User: What would a nanobody need in order to hold a tryptophan that sits on a strand, with glutamates and aspartates nearby? The target is the YchJ-like middle NTF2-like domain-containing protein from Fusobacterium, and I'd like to take the changes to the binder one at a time. Numbers simply count along each chain as shown.
Target sequence: MSNPKTALELMKARYEAYTKGNIEFIKNTHDPKTAKGIDWKEAEEWSKNSKWLGLEIVETIAGTQFDKEGIVEFKARYVDLISGEEVVHHERSYFVKKGRHWYYKGWLPIK
Starting nanobody: DVQLVESGGGLVQPGGSLRLSCAASESLSRRYIIAWYRQGPGEQRELVAVINFIGNIYYADSVKGRFTISRDNAKNMVYLLMSNLRPEDTAVYYCNRDKSGPWGQGTQVTVSS

Here is the predicted structure of the unmutated complex.
Amino acid sequence: MSNPKTALELMKARYEAYTKGNIEFIKNTHDPKTAKGIDWKEAEEWSKNSKWLGLEIVETIAGTQFDKEGIVEFKARYVDLISGEEVVHHERSYFVKKGRHWYYKGWLPIK
Amino acid sequence: DVQLVESGGGLVQPGGSLRLSCAASESLSRRYIIAWYRQGPGEQRELVAVINFIGNIYYADSVKGRFTISRDNAKNMVYLLMSNLRPEDTAVYYCNRDKSGPWGQGTQVTVSS
């Protein structure tokens, strides 16, 4: 599996990982400093108990192969298989590059 | 719809600490995003902190480093621990599901010497 070279490439890879239940990839690409508060069991249940319907990229800011930071705003649509509700997960995600690897660091307000 | 009830407000001196509680009527593990807002006298309601169902957190710049949001899904609770309080933190504090639904009565926090 090739190393994502941009924040957008990483964001898309993480979406794909969620669609396949690959929480190990999610963990390995999360900045360790912000990962401490994450409930990984709940993240896995979200991944596996959702019927993922697609990903829409709303905006990218920086995050090129020559940048050290990037922002990707997206909407991920899914059906919550427990409730039957269709949900739009709308997030403005912040990414950082450390060495040759991009990491998800957290989220920012939508505006 | 999830019903949310705020509690834990009070009068505190500058530099003090206070923990607000947000009690939910149903399990927060149902993937709700819960946020704290505040509204000072004559001001518009402003976002303070957000926590999603897996634990991703956002803080407004004005409270970063002083406030801590957390959730306890077993108790259907979201908390806002406020430290090093300042007079400008004086407000009615509300918890809400991502601006959805009706607002509760809130809980008053007053920081005064």

Model: That tryptophan is the target's Trp107. One caution first: the structures and the effects I describe are a structural model's predictions, plausible but not verified by experiment. The starting nanobody has no placement on the target that the model trusts, so it offers no contacts to reason from. It is our first baseline.

User: Start in the second binding loop, CDR2. What about phenylalanine 53 to glutamine?

Model: What Phe53 touched can't be said, for want of a trusted placement. The swap is expected to hurt, and the baseline stays. Gln53 has no dependable placement either, so contacts can't explain the drop.

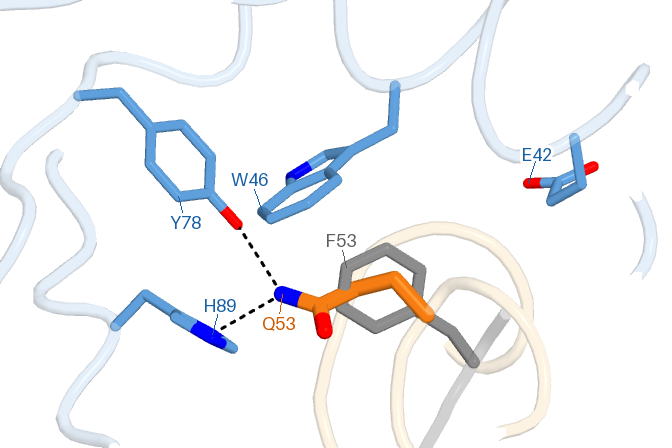
Phenylalanine 53 to glutamine, with the old side chain in gray, the new one in orange and the target's Glu42, Trp46, Tyr78 and His89 in blue. Each close-up shows one of several predicted models, with close polar atoms joined by dashes; only those that persist from model to model count as bonds in the text.

User: And the same swap together with asparagine 52 to aspartate?

Model: Again, neither old residue has a known contact. This pair is computed to be highly favorable and becomes the new baseline. The model now places the binder with confidence: Asp52 hydrogen-bonds to the target's Trp107 and packs against it, while Gln53 lies on Trp46 and hydrogen-bonds to Tyr78 and His89. Asp52 also sits near Glu91, a like charge that probably costs something. Since glutamine alone did not help, the gain depends on having aspartate there too; aspartate alone is untested.

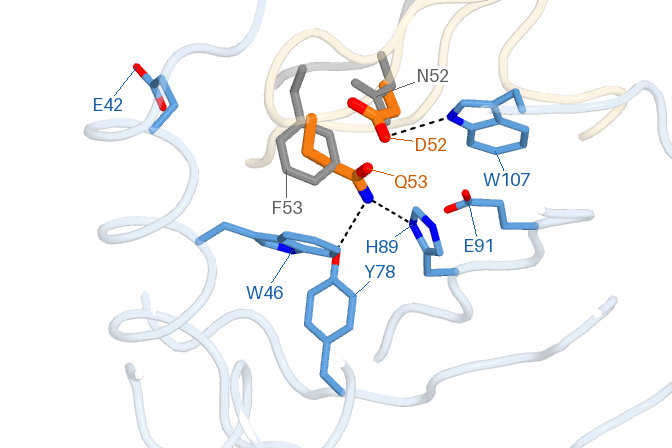
Asparagine 52 to aspartate and phenylalanine 53 to glutamine, near the target's Trp46, Tyr78, His89, Glu91 and Trp107.

User: Further along that loop, how about asparagine 56 to aspartate?

Model: In the baseline, Asn56 packs against the target's Ile38 and Tyr104. With aspartate, predicted binding is weaker, so the baseline is unchanged. Asp56 still rests on Ile38 but trades its packing on Tyr104 for a hydrogen bond. Perhaps the added charge costs more than that bond returns.

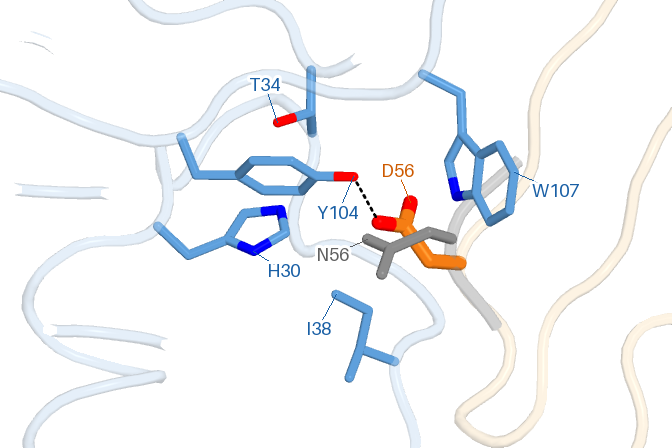
Asparagine 56 to aspartate, near the target's Ile38 and Tyr104.

User: Try something bigger: asparagine 56 to tyrosine, along with aspartate 98 to glutamate in CDR3.

Model: Asn56 has the contacts just described, and Asp98 only grazes the target's His90. Computed binding goes down for the pair, and neither swap is kept. Tyr56 packs on Ile38, Gly106 and Trp107, and its side chain hydrogen-bonds to Trp107's backbone. Glu98 makes only glancing contact with His90 and Trp107. Meanwhile the binder's Tyr58 loses its packing on Trp107, possibly crowded out by the larger residue 56. The two swaps can't be judged separately.

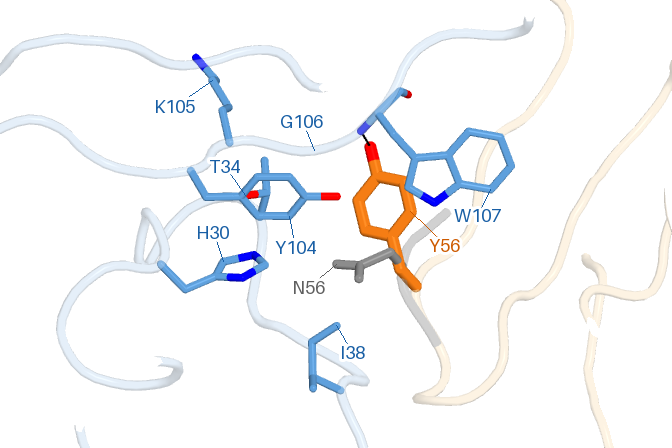
Asparagine 56 to tyrosine, made together with aspartate 98 to glutamate, near the target's Ile38, Gly106 and Trp107.

User: What does isoleucine 54 to tyrosine do?

Model: Ile54 packs on the target's Ile38 and Ala43, and its backbone hydrogen-bonds with the backbone of Asp39. The swap is expected to hurt badly; the baseline keeps its isoleucine. The model no longer finds a placement it trusts, so there are no new contacts to read. Tyrosine may simply be too large here.

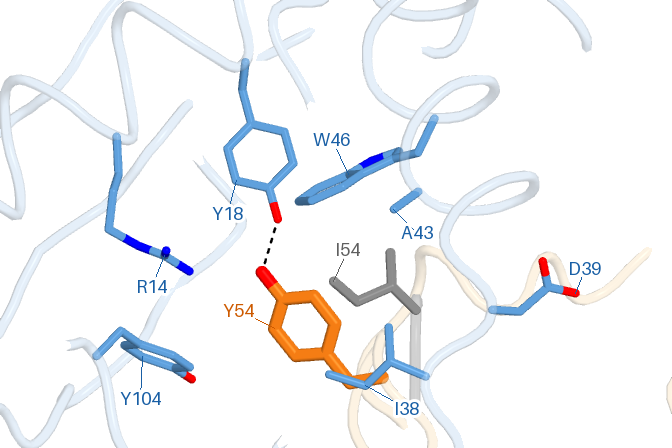
Isoleucine 54 to tyrosine, near the target's Ile38, Asp39 and Ala43.

User: Moving to CDR1, consider arginine 30 to lysine with tyrosine 32 to phenylalanine.

Model: Arg30 has no lasting contact in this baseline. Tyr32 packs on the target's Glu85 and Val87 and hydrogen-bonds to Glu85. The pair is computed to be neutral, and the baseline is left as it was. Lys30 finds no lasting partner, while Phe32 keeps the packing and loses the hydrogen bond. That bond may contribute little, though a small effect from Lys30 could be masking its loss.

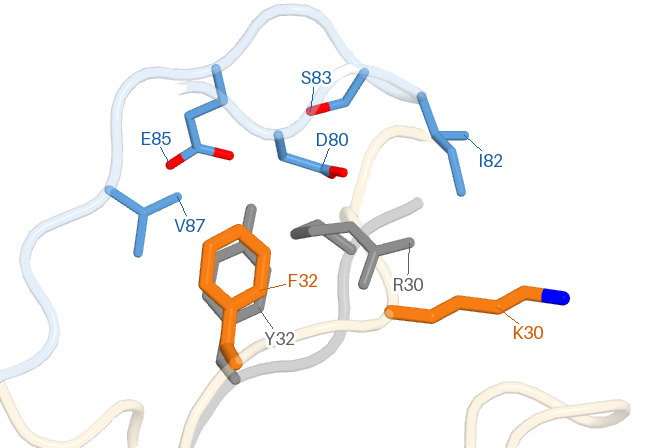
Arginine 30 to lysine and tyrosine 32 to phenylalanine, near the target's Asp80, Glu85 and Val87.

User: Could a positive charge suit position 52? Take aspartate 52 to lysine, with serine 29 to lysine.

Model: Asp52 has its hydrogen bond and packing with the target's Trp107, and the uneasy proximity to Glu91. Ser29 has no steady partner. Predicted binding is far weaker, and the baseline stands. The confident placement disappears, so any attraction between Lys52 and Glu91 evidently does not rescue the variant. Losing aspartate's contacts with Trp107 may be to blame, but Lys29 came along and can't be excluded.

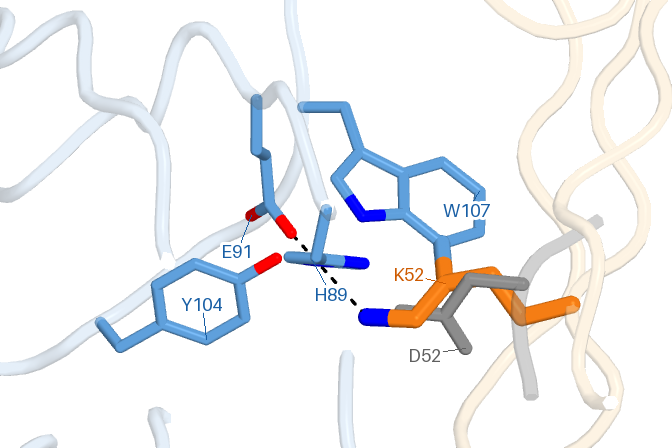
Aspartate 52 to lysine, made together with serine 29 to lysine, near the target's Glu91 and Trp107.

User: Now a subtle one in CDR1: isoleucine 33 to valine.

Model: Ile33 packs on the target's His89 and Trp107. The swap is expected to help, and Val33 joins the baseline. It keeps Trp107 but gives up His89. Nearby, the binder's Arg31 now packs on Ile82 and Tyr32 hydrogen-bonds to Asp80. The smaller side chain may let its neighbors settle better.

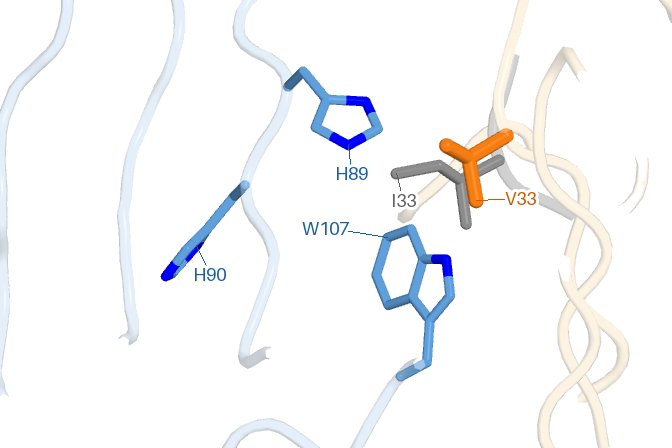
Isoleucine 33 to valine, near the target's His89 and Trp107.

User: Back in CDR2, what about asparagine 56 to isoleucine plus tyrosine 58 to glutamate?

Model: Asn56 lies on the target's Ile38 and Tyr104; Tyr58 covers Trp107, Leu108 and Pro109. The pair is computed to be unfavorable, so both original residues remain. Ile56 packs on Ile38 and Trp107, and Arg31 gains packing on Asp80, but Glu58 scarcely reaches Trp107. Replacing an aromatic ring with a charged chain on this greasy patch is a likely cost, though the variant doesn't isolate it.

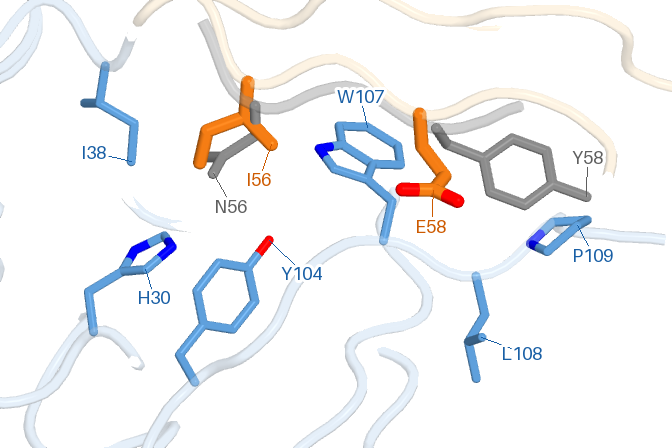
Asparagine 56 to isoleucine and tyrosine 58 to glutamate, near the target's Ile38, Trp107, Leu108 and Pro109.

User: And arginine 31 to lysine, which keeps the charge?

Model: Arg31 packs on the target's Ile82, and its backbone hydrogen-bonds to Tyr78. Computed binding goes up, and Lys31 enters the baseline. It packs on Asp80, Glu85 and Val87 and forms a salt bridge with Glu85. Next door, the binder's Arg30 now packs on Glu45 and Trp46, with a backbone hydrogen bond to Trp46. Tyr32 loses its hydrogen bonds to Asp80 and Ser83 and its packing on Val87. The new salt bridge is a plausible source of the gain.

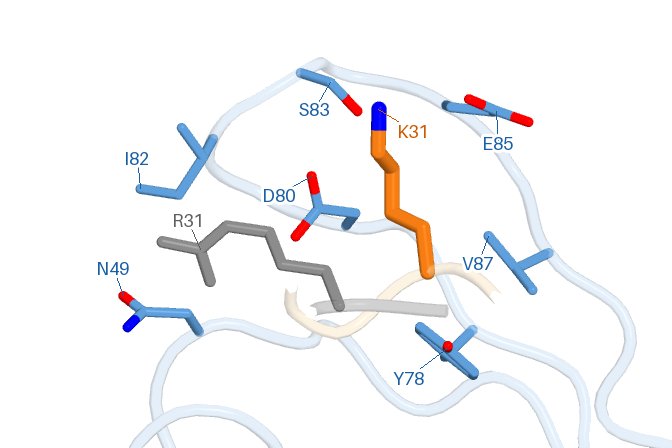
Arginine 31 to lysine, near the target's Asp80, Ile82, Glu85 and Val87.

User: Position 52 again, on its own this time: aspartate to isoleucine.

Model: Asp52 still hydrogen-bonds to the target's Trp107 and packs on it, close to Glu91. The swap is expected to do great harm, and Asp52 stays in the baseline. No trustworthy placement survives. Isoleucine's side chain can't hydrogen-bond, which probably matters more than the relief from Glu91's like charge.

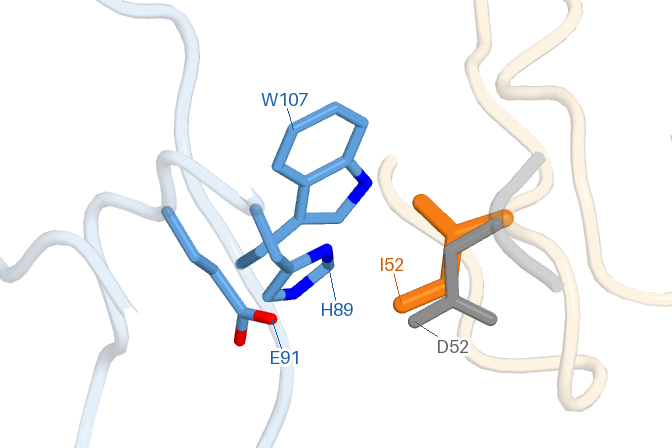
Aspartate 52 to isoleucine, near the target's His89, Glu91 and Trp107.

User: Arginine 30 to methionine?

Model: By now Arg30 is busy: it packs on the target's Glu45, Trp46 and Ile82, forms a salt bridge with Asp80, and makes backbone hydrogen bonds to Trp46 and Tyr78. With methionine, predicted binding is weaker, so arginine is retained. Met30 holds nothing steadily. Lys31 loses its salt bridge and packing with Glu85, and Ile54 its packing on Glu42; a new hydrogen bond from the binder's Asn73 to Glu42 doesn't make up for this. Uncharged methionine can't replace the salt bridge to Asp80, a likely part of the loss.

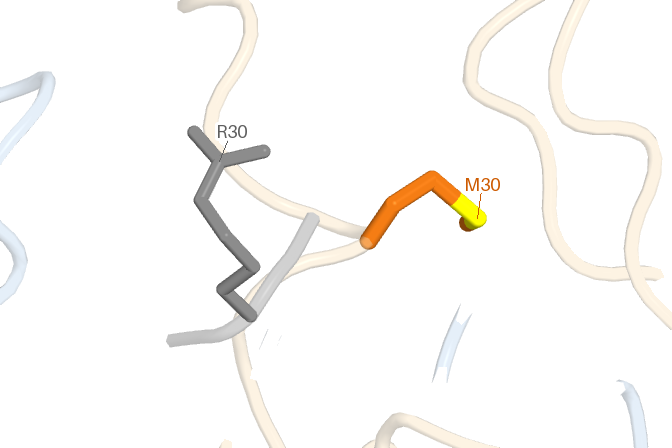
Arginine 30 to methionine, with the old binder laid onto the new pose and no target residue close enough to be drawn.

User: Would isoleucine 54 to methionine be gentler than tyrosine was?

Model: Ile54 packs on the target's Ile38, Glu42 and Ala43, with its backbone bonded to Asp39's. The swap is computed to be strongly unfavorable, and the baseline holds. Yet Met54 keeps the backbone bond and packs on Tyr18, Ile38, Ala43 and Trp46. Lys31 and Asn73 even gain hydrogen bonds, to Tyr78 and Glu42. The losses fall on Arg30: its salt bridge with Asp80 and its packing on Trp46 and Ile82. The longer side chain may be disturbing that neighbor.

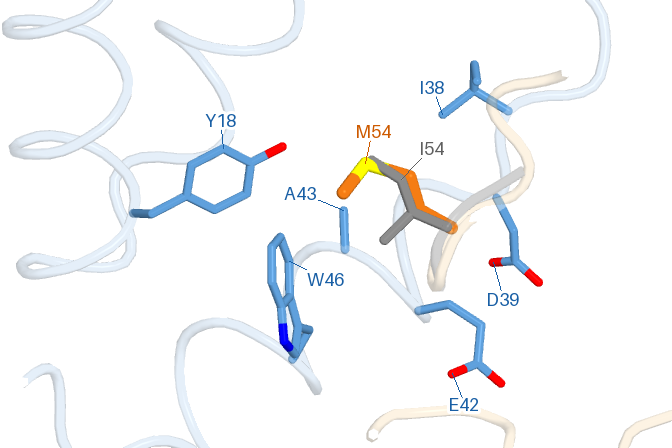
Isoleucine 54 to methionine, near the target's Tyr18, Ile38, Ala43 and Trp46.

User: Consider glutamine 53 back to phenylalanine, with asparagine 56 to glutamine.

Model: Gln53 packs on the target's Trp46 and hydrogen-bonds to Tyr78 and His89; Asn56 packs on Ile38 and Tyr104. Computed binding goes down sharply, and neither swap is adopted. Phe53 retains only Trp46. Gln56 keeps both of its contacts and adds a hydrogen bond to Tyr104, while Arg30 loses Glu45 and Trp46. Phenylalanine's inability to hydrogen-bond is a reasonable suspect, but the swaps came together.

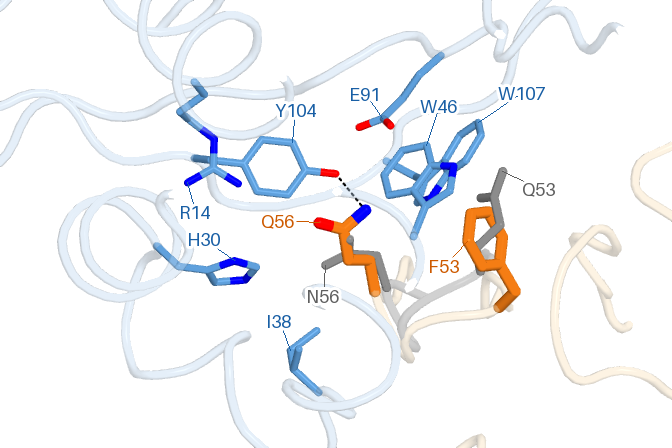
Glutamine 53 to phenylalanine and asparagine 56 to glutamine, near the target's Ile38, Trp46 and Tyr104.

User: The same phenylalanine at 53, now with isoleucine 54 to proline?

Model: The old contacts are those already given: Gln53 with the target's Trp46, Tyr78 and His89, and Ile54 with Ile38, Asp39, Glu42 and Ala43. Predicted binding is much weaker, and the baseline is untouched. The model loses its confident placement, leaving no contacts to compare. Losing glutamine's polar group may again contribute, but proline's share is unknown.

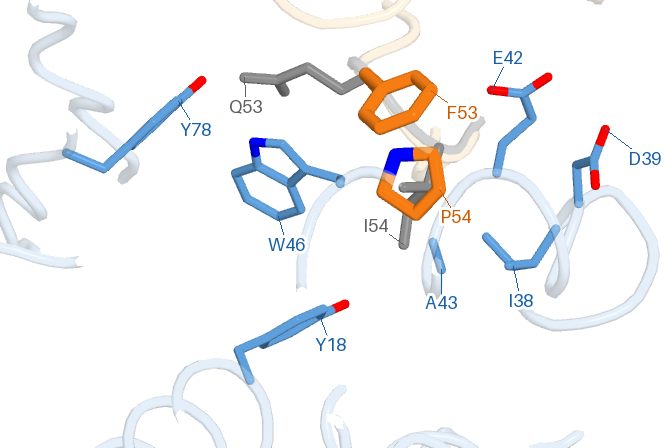
Glutamine 53 to phenylalanine and isoleucine 54 to proline, near the target's Ile38, Ala43, Trp46 and Tyr78.

User: Between those positions and 56 sits a glycine. What about glycine 55 to aspartate?

Model: Gly55 just brushes the target's Gly37 and Ile38. The swap is expected to hurt severely, so glycine remains. Asp55 lands near Asp39, and Arg30 loses its packing on Glu45 and its backbone hydrogen bonds to Trp46 and Tyr78. Repulsion between the two aspartates is the likeliest problem.

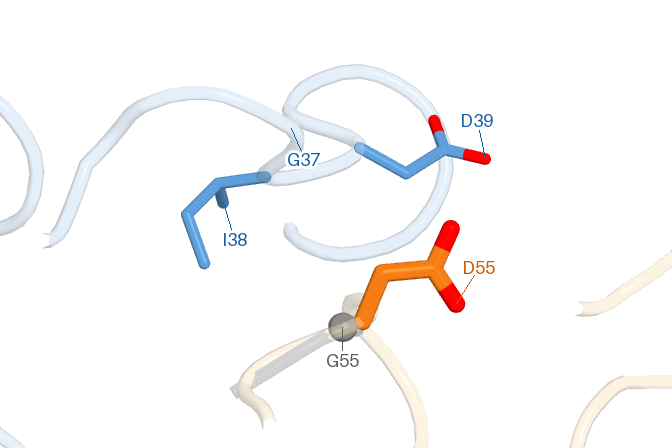
Glycine 55 to aspartate, near the target's Gly37, Ile38 and Asp39.

User: In CDR3, how about aspartate 98 to tyrosine with lysine 99 to asparagine?

Model: Neither old residue has a lasting contact with the target. The pair is computed to be favorable and is carried into the baseline. Tyr98 packs on the target's Trp107 and Ile110, and its side chain hydrogen-bonds to Ile110's backbone; Asn99 merely skims Ile110. Lys31 loses packing on Glu85, and Tyr32 its hydrogen bond there. Tyrosine's aromatic surface probably suits this greasy patch, though the pair was never split.

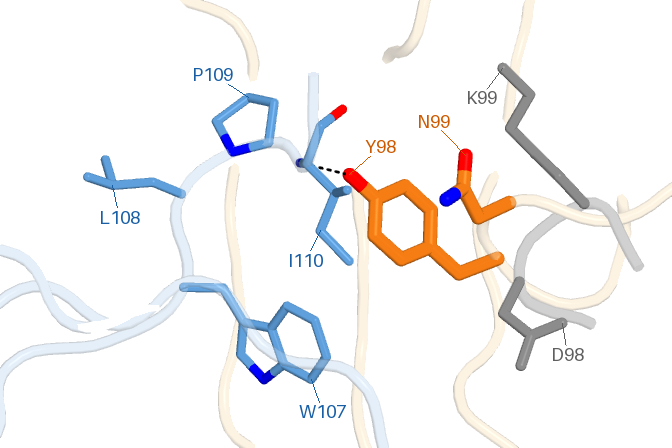
Aspartate 98 to tyrosine and lysine 99 to asparagine, near the target's Trp107 and Ile110.

User: Where does that leave the overall best?

Model: It is the present baseline, which carries Lys31, Val33, Asp52, Gln53, Tyr98 and Asn99. Its predicted binding is far stronger than the starting nanobody's, with a confidently modelled interface.
Final nanobody: DVQLVESGGGLVQPGGSLRLSCAASESLSRKYVIAWYRQGPGEQRELVAVIDQIGNIYYADSVKGRFTISRDNAKNMVYLLMSNLRPEDTAVYYCNRYNSGPWGQGTQVTVSS

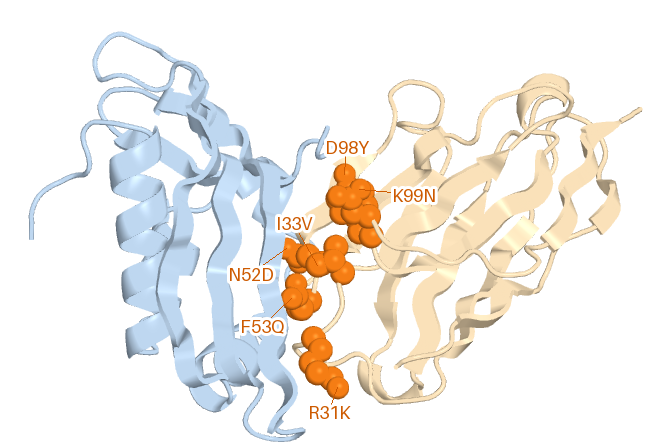
The whole final complex, with the target in pale blue, the binder in pale orange and the side chains that differ from the start as orange spheres.

User: So what does this target want from a binder?

Model: The predictions favor a CDR2 that meets the target's tryptophans with polar groups as well as packing. Position 52 wants aspartate, for Trp107; isoleucine alone, and lysine in a pair, were both predicted to be far worse. Glutamine suits 53, between Trp46, Tyr78 and His89, but it helped only alongside Asp52, and the returns to phenylalanine always came with another swap.

Position 54 wants isoleucine: tyrosine and methionine each hurt badly alone, as did proline in a pair. Keep 55 as glycine, away from Asp39's charge. Asparagine is the best residue tried at 56, where aspartate alone, and tyrosine, isoleucine and glutamine in pairs, all came out worse. Tyrosine at 58 looks useful against Trp107 and Pro109, though its only replacement was paired.

In CDR1, positive charge fits the acidic strands: lysine at 31 for Glu85, and arginine at 30 for Asp80. Methionine at 30 hurt, while lysine there was tried only in a neutral pair, before Arg30 had made its contacts. A compact valine at 33 is preferred to isoleucine. In CDR3, tyrosine at 98 with asparagine at 99 is favored as a pair, with tyrosine making nearly all the contact.

What to avoid, on these predictions, is new negative charge beside Asp39, bulkier or longer side chains at 54, and loss of the polar contacts at 52. A longer list of contacts is no guarantee either: Met54 packed on more residues than isoleucine and was still predicted to bind far more weakly.